# Designing a minibinder against a DUF5753 domain

A glutamine in one of the target's strands offers its backbone for pairing, with a methionine and a leucine close by. The target is a DUF5753 domain-containing protein from Nocardiopsaceae, and the sequence shown may be just one domain of it. All structures and outcomes here are computed, and none is measured.

Target: MELHDPRVTYLRDLQRALADRQLGSKLAQTMHRGELTPTLCCDPYLGQAAVRVEDDQFTFLGVTTARVRVSVTRPEECVNELIRQRAGRTIST

Starting design: MYETKVRGITFLFPPKSEERARKVVSELELIVDYFLRKAGKITVRQYQEGGWLYLNIIANGEENLVLIQV

Folding the sequences together gives this model.
Amino acid sequence: MELHDPRVTYLRDLQRALADRQLGSKLAQTMHRGELTPTLCCDPYLGQAAVRVEDDQFTFLGVTTARVRVSVTRPEECVNELIRQRAGRTIST
Amino acid sequence: MYETKVRGITFLFPPKSEERARKVVSELELIVDYFLRKAGKITVRQYQEGGWLYLNIIANGEENLVLIQV
């Protein structure tokens, strides 16, 4: 029986959307509020950005635009946001 | 380098501050206890990149990638 965690399902959707754009990712875990939480570690091209799911939203770890959230129903928009965040960081030194 | 031992496993990471080091140690304790409770024994490989401490934890023959922000 496959273990079901909707957060993993949504991150797999994001992983698929990233793969459609030829960007790799790896499912990992981070500690969040005392719990090992599913986390997608994105392609180095994206600055090794990490994404979690909170309240049916993709949330971004370790970036200055962490207040940006994208609905888990729109993984392609999350990919666009990851690319946008990467571009914003590379402008500065 | 900051060095700490959790359940007999030594971890090394660059110190950002004493407060940050304590937070990393706290997370390490939770992570190691979680996997030891599930597997009884574990193997840990660690490295750092881009402000992350990467832990490749082998428990019951399965690899688990865990990240801690340092």
């Amino acid at each position: 029986m496959e273990l079901h965690d909707p957060r993993v399902t949504y991150l797999r959707d994001l992983q698929r959307a990233l793969a459609d754009r030829q960007l790799g990712s790896k499912l990992a875990q981070t500690m969040h509020r005392g719990e090992l939480t599913p986390t997608l570690c994105c392609d180095p091209y994206l600055g090794q950005a990490a994404v979690r799911v909170e309240d049916d939203q993709f949330t971004f770890l370790g970036v200055t635009t962490a207040r940006v959230r994208v609905s888990v129903t729109r993984p392609e928009e999350c990919v666009n946001e990851l690319i946008r965040q990467r571009a914003g960081r590379t402008i500065s030194t | 380098m900051y060095e700490t031992k959790v359940r007999g496993i030594t971890f090394l990471f660059p110190p950002k501050s004493e407060e940050r080091a304590r937070k990393v140690v706290s997370e390490l304790e939770l992570i190691v206890d979680y996997f030891l409770r599930k597997a009884g024994k574990i193997t840990v490989r660690q490295y750092q990149e881009g402000g992350w401490l990467y832990l490749n934890i082998i428990a019951n023959g399965e690899e688990n990638l865990v990240l801690i922000q340092v």

The binder has 70 residues. In its fifth strand, L65 and L67 form backbone hydrogen bonds with that glutamine, target Q29, while its first helix lies against target M31 and L36. Each mutant is made from the working design, the best so far, and compared with it.

## 1. E27F and Y34S

Both edits fall in the first helix, where E27 has no steady target contact and Y34 rests against target L36. One would expect this mutant to bind far more weakly than the working design. The model cannot place it reliably on the target. Serine would leave L36 less covered, though the new phenylalanine may share the blame.

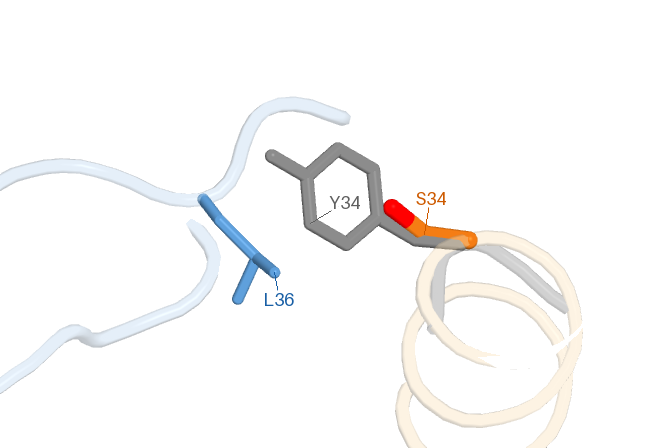
Y34S beside target L36, with the mutant laid onto the earlier pose, the old side chain in gray, the new one in orange and target residues in blue. Each close-up shows one of several predicted models, with close polar atoms joined by dashes; a bond that most other predictions lack is treated as absent in the text.

## 2. V66T

V66, in the fifth strand, sits against target Q29 and L36. By the model's reckoning, the mutant is a weaker binder than the working design. T66 only grazes those residues. Threonine keeps valine's shape but trades a methyl for a hydroxyl, which suggests that this spot prefers a nonpolar surface.

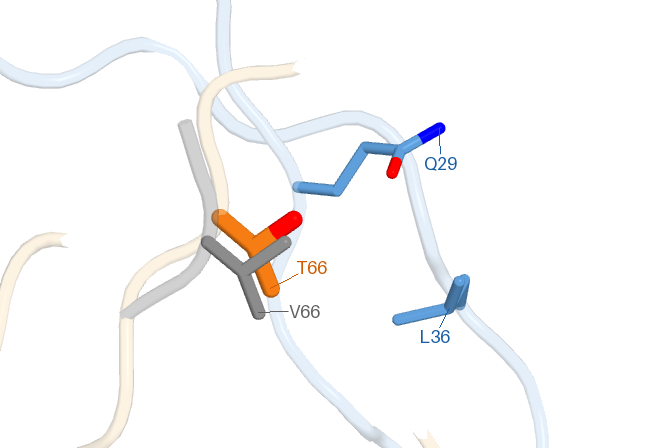
V66T with target Q29 and L36.

## 3. W52Y and V66S

W52, in the fourth strand, leans on target A50, and V66 meets target Q29 and L36. For this pair, the predicted verdict is strongly unfavorable. No dependable binding arrangement emerges. Serine is polar like threonine and smaller still, so it plausibly repeats the loss at 66, but its effect cannot be separated from that of the smaller ring at 52.

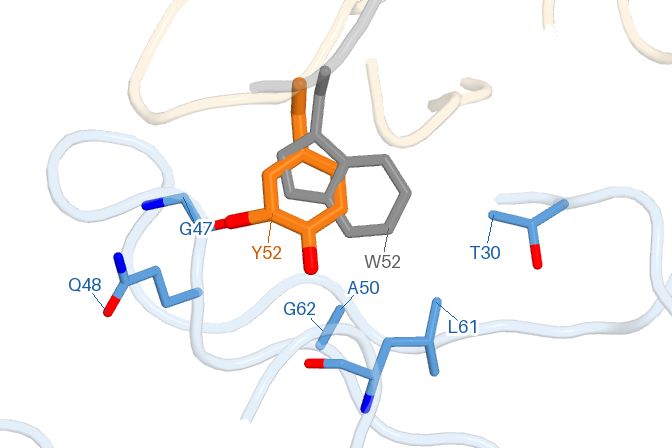
W52Y with target T30, G47, Q48, A50, L61 and G62.

## 4. I31Y

I31, in the first helix, contacts target M31. Introduced into the binder, I31Y lowers the predicted affinity. Yet Y31 reaches target T30, M31 and L36 and hydrogen-bonds to the M31 backbone, while binder L67 gains contact with T30. These additions do not explain the result, and they show that a more extensive interface need not fare better.

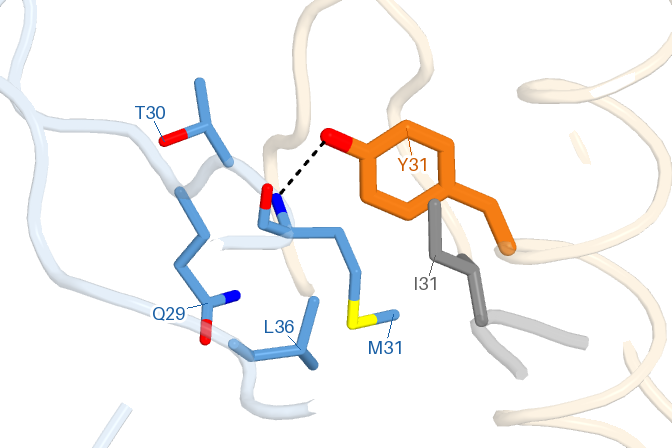
I31Y with target Q29, T30, M31 and L36.

## 5. L30K

The neighboring helix residue, L30, also rests on target M31. One would expect the mutant to bind about as tightly as the working design. K30 merely brushes M31, and binder W52 picks up target G62. Close packing at 30 therefore seems dispensable, although the edit brings no gain and leucine stays.

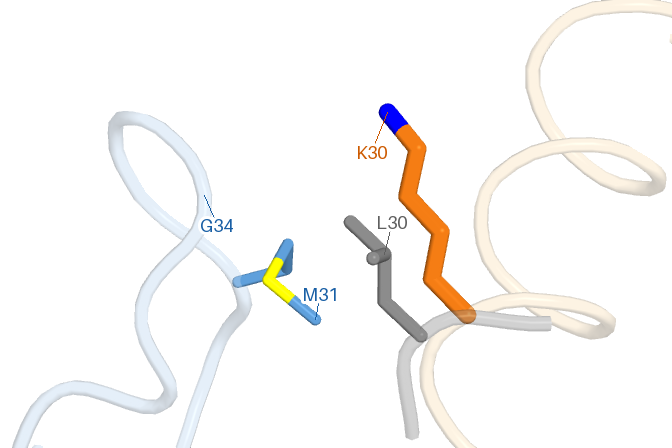
L30K with target M31 and G34.

## 6. G50N

G50 lies in the loop between the third and fourth strands and makes only slight contact with target Q48. The model reckons this mutant a stronger binder than the working design. N50 settles against target P44 and Q48, hydrogen-bonds to the backbone of target G47, and bonds to Q48 through its own backbone. A small amide appears well suited to the exposed polar groups of this target loop. G50N is carried forward.

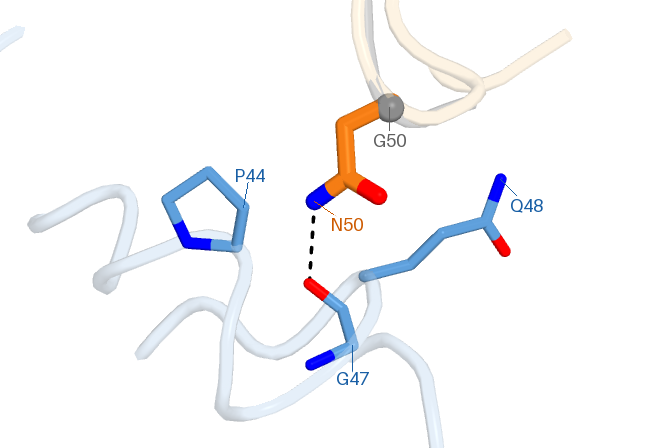
G50N with target P44, G47 and Q48, with the old binder laid onto the new pose.

## 7. Y47F and L67Y

In the working design, Y47 in the third strand hydrogen-bonds to target K26. L67 fits against target A28, T30 and C41 while pairing with the Q29 backbone. The computed verdict on these edits is unfavorable.

F47, lacking the hydroxyl, has no steady contact. Y67 keeps the backbone pairing, T30 and C41, but gives up A28 and reaches target T39 and A50. Binder N50 also loses its bond to target G47. The larger ring may disturb the fit, or the missing hydroxyl may matter.

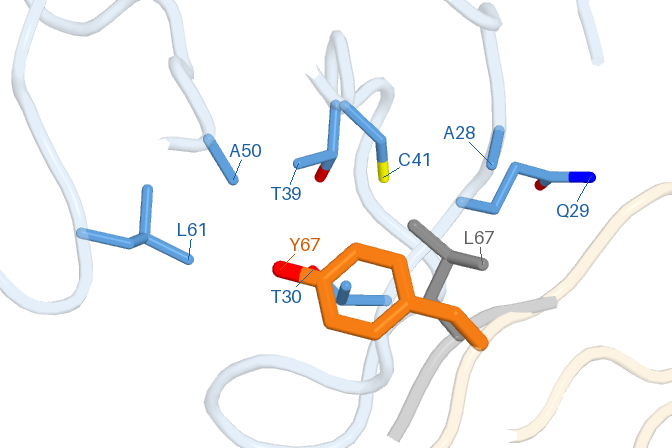
L67Y with target A28, Q29, T30, T39, C41, A50 and L61.

## 8. L30R and G51H

L30 contacts target M31, and the loop residue G51 uses its backbone to hydrogen-bond to target Q48. Together, these edits reduce the modelled affinity. R30 skims target M31 and G34, and H51 holds no steady contact. Binder E49 and N50 gain hydrogen bonds to Q48, but N50 loses its bond to target G47. Since lysine is tolerated at 30, suspicion leans toward the loop, which may need glycine's backbone freedom.

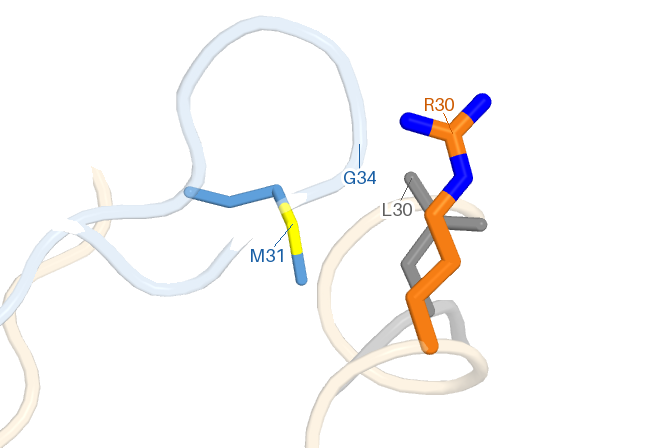
L30R with target M31 and G34.

## 9. L67P

L67 supplies both side-chain contact with target A28, T30 and C41 and backbone pairing with target Q29. One would expect the proline mutant to bind much more weakly than the working design. Its placement on the target is uncertain. Proline has no backbone NH to donate and fits poorly within a strand, so it probably disrupts the pairing as well as removing leucine's packing.

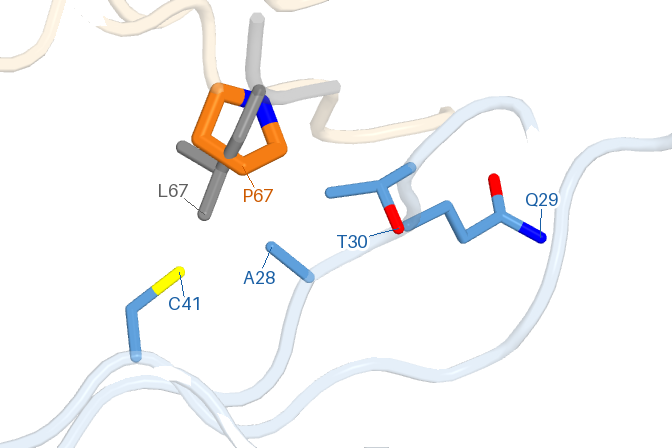
L67P with target A28, Q29, T30 and C41.

## 10. W52F and Y54Q

Both positions are in the fourth strand. W52 now lies against target C41 and A50, and Y54 lightly touches target K26 and C41. In the model's estimate, this mutant is a weaker binder than the working design. F52 only grazes target Q48 and A50, and Q54 only K26. Neither reaches C41, so the loss of aromatic bulk over this patch is a likely cause, though either edit could be responsible.

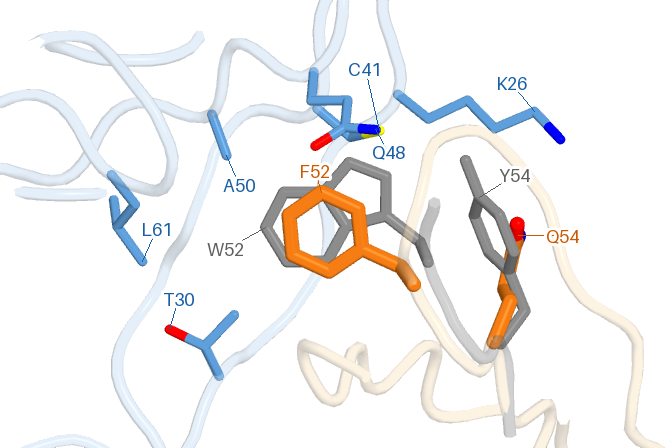
W52F and Y54Q with target K26, T30, C41, Q48, A50 and L61.

## 11. Y47Q and L67H

These edits replace Y47, which bonds to target K26, and L67, which covers target A28, T30 and C41. The predicted verdict is heavily against the pair. The model finds no convincing way to seat the mutant. Histidine puts a polar ring on a largely nonpolar patch, a plausible mismatch, but the change at 47 may contribute too.

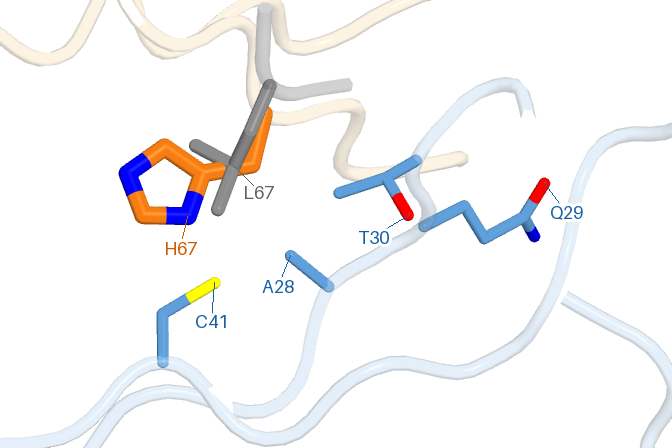
L67H with target A28, Q29, T30 and C41.

## 12. E62R and Q69P

At opposite ends of the fifth strand, E62 has no steady target contact and Q69 brushes target Q48 and G62. With both edits introduced, the predicted affinity improves. R62 just reaches target M1, and P69 just reaches Q48, which is too little to explain the gain. Altered charge or a stiffer chain end might help, but neither edit is tested alone. Both join the working design.

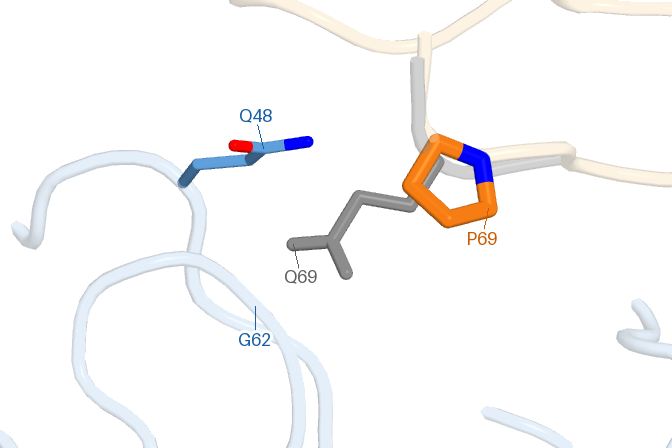
Q69P with target Q48 and G62.

## 13. E29R and E49R

Neither E29 in the first helix nor E49 in the third strand has a steady target contact in the working design. One would expect this mutant to bind more weakly. R29 remains out of contact and R49 grazes target P44. Elsewhere, binder Y47 loses its bond to target K26, and L67 loses target A28. The two charge reversals may act indirectly, by unsettling the nearby strands.

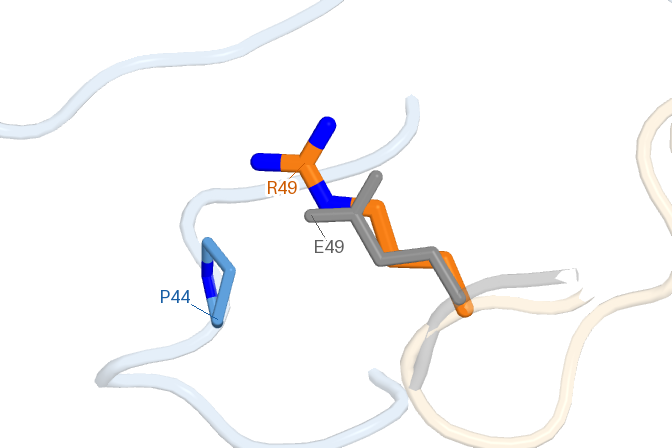
E49R with target P44.

## 14. Y34F

Y34 lies against target L36, and this edit removes only its hydroxyl. By the model's reckoning, the mutant binds less well than the working design. F34 still lies against L36, so the contacts leave the difference unexplained. Together with the earlier serine mutant, this suggests keeping the whole tyrosine.

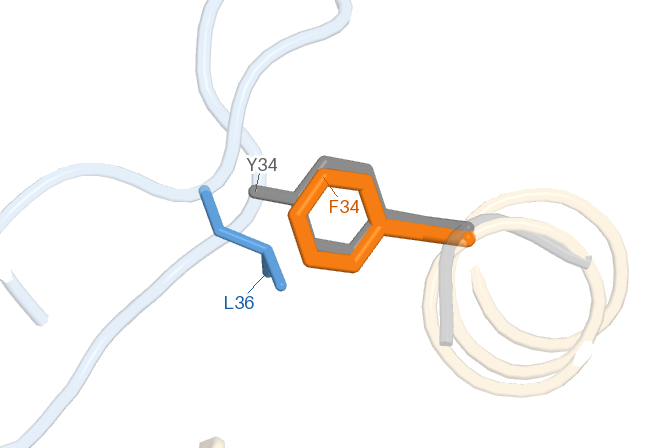
Y34F with target L36.

## 15. P14R and Y54F

P14 sits in a loop with no steady target contact, while Y54 now rests on target C41. The computed verdict on this pair is favorable. R14 makes no steady contact either, F54 keeps C41, and binder L67 gains contact with target T30. A wholly nonpolar ring may sit better beside the cysteine, though an indirect effect of R14 cannot be excluded. Both edits are kept.

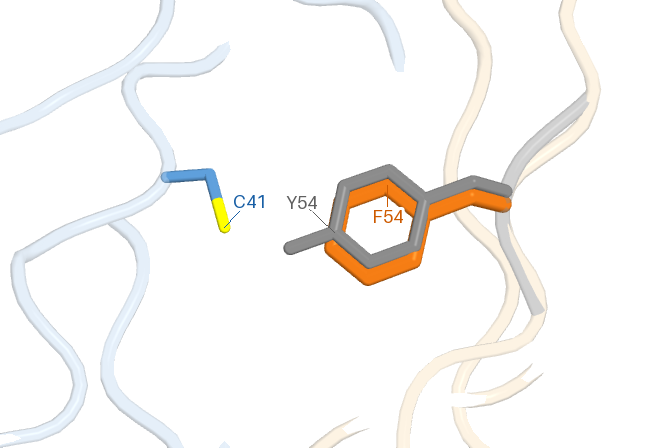
Y54F with target C41.

## 16. Y47Q and L67R

Y47 now only brushes target K26, while L67 contacts target A28, T30 and C41 and pairs with Q29. These edits sharply compromise the predicted affinity. The modelled complex is too uncertain to read contacts from. Burying arginine's charge where leucine sits would be costly, but Y47Q is shared with the histidine mutant and could be at fault in both.

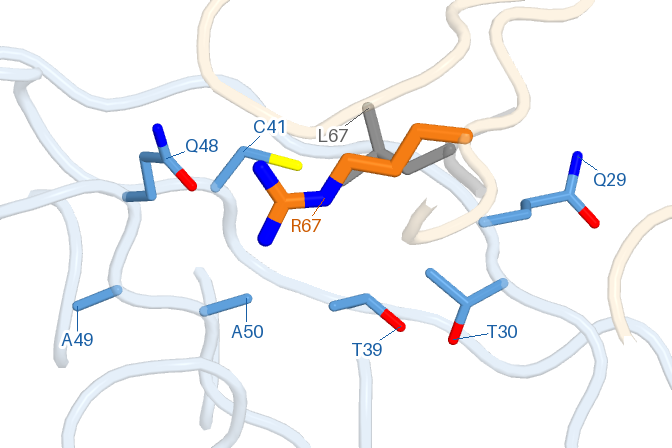
L67R with target Q29, T30, T39, C41, Q48, A49 and A50.

## 17. N50Y and W52V

N50 bonds to the backbone of target G47, and W52 lies against target Q48 and A50. One would expect the mutant to bind far less tightly than the working design.

The binder shifts on the target. Y50 moves onto target Y45 and L46, V52 has no steady contact, and binder E27 meets target M31. Binder G51 loses its bond to Q48, and L67 loses target T30. A bulky ring in the loop and a small residue in place of tryptophan may together remove what holds this end in position.

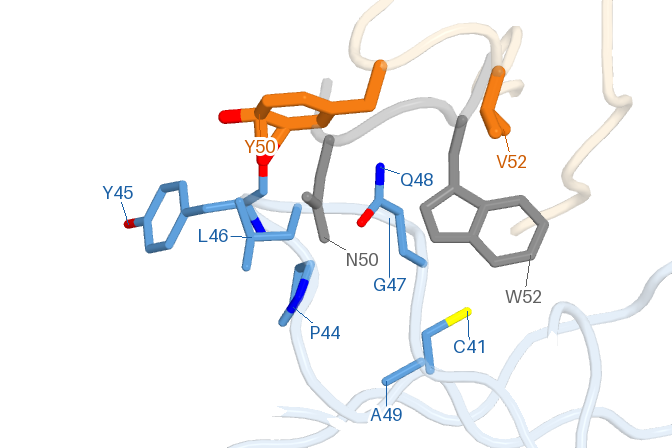
N50Y and W52V with target C41, P44, Y45, L46, G47, Q48 and A49.

## 18. N50D and F54Y

N50 bonds to the target G47 backbone, and F54 rests on target C41. The model rates this mutant a much weaker binder than the working design. D50 only grazes target Q48, Y54 only grazes C41, and binder L67 loses target A28 and T30. Aspartate has asparagine's shape but cannot ordinarily donate a side-chain hydrogen bond, which may explain the lost link to G47. The restored hydroxyl at 54 may add to the cost.

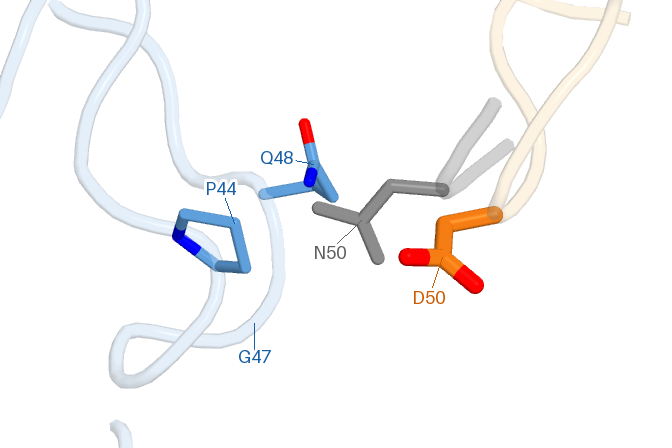
N50D with target P44, G47 and Q48.

## 19. Y47G and N64D

Y47 lightly touches target K26, and N64, in the fifth strand, lightly touches target Q29. Here the predicted verdict is strongly unfavorable. D64 hydrogen-bonds to Q29 and to the backbone of target M1, but binder G47 has no steady contact, F54 loses target C41 and L67 loses target T30. Glycine may loosen the binder's sheet by more than the new bonds repay, although the edits are not separated.

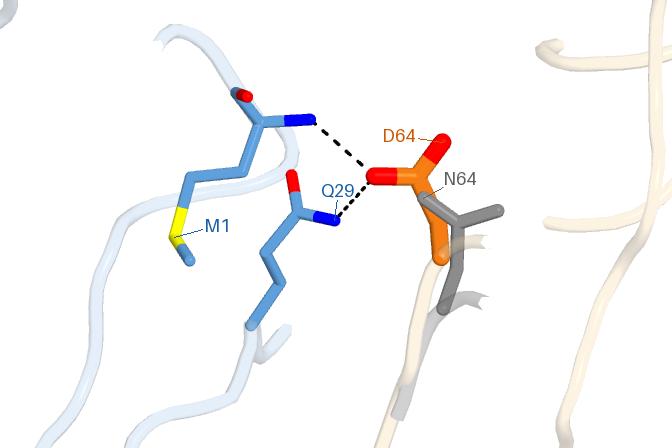
N64D with target M1 and Q29.

## The final design and what the target wants

The best design is mutant 15, which carries P14R, G50N, Y54F, E62R and Q69P. It is predicted to bind far better than the starting design, and the model is confident of its interface.

Final design: MYETKVRGITFLFRPKSEERARKVVSELELIVDYFLRKAGKITVRQYQENGWLFLNIIANGRENLVLIPV

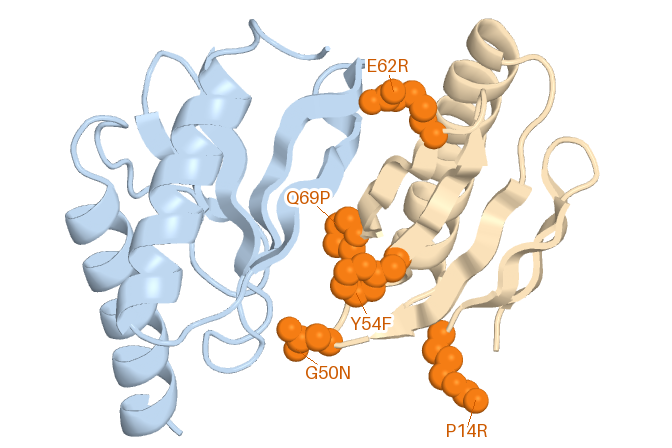
The whole final complex, with the target in pale blue, the binder in pale orange and the side chains that differ from the start as orange spheres.

The predictions favor an unbroken, nonpolar strand at binder positions 65 to 67, paired with the backbone of target Q29. L65 covers target K26 and A28, V66 meets Q29 and L36, and L67 fits against A28, T30 and C41. Avoid polar residues at 66 and proline at 67. Bulkier or charged residues at 67 also fare poorly, though always alongside an edit at 47.

Beside that strand, the predictions favor tryptophan at 52 over target Q48 and A50, and phenylalanine at 54 over C41, with Y47 retained. The evidence for these comes from paired edits. The binder's loop does best with a small, neutral hydrogen-bond donor at 50 facing target G47, followed by glycine. G50N is the only edit predicted to help on its own.

On the helix, I31 against target M31 and Y34 and F35 against target L36 complete the interface. The predictions favor isoleucine over tyrosine at 31 and tyrosine over phenylalanine at 34, while position 30 tolerates lysine. Above all, they favor preserving the strand pairing, the packing around C41 and the bond to G47 over adding contacts at the margins.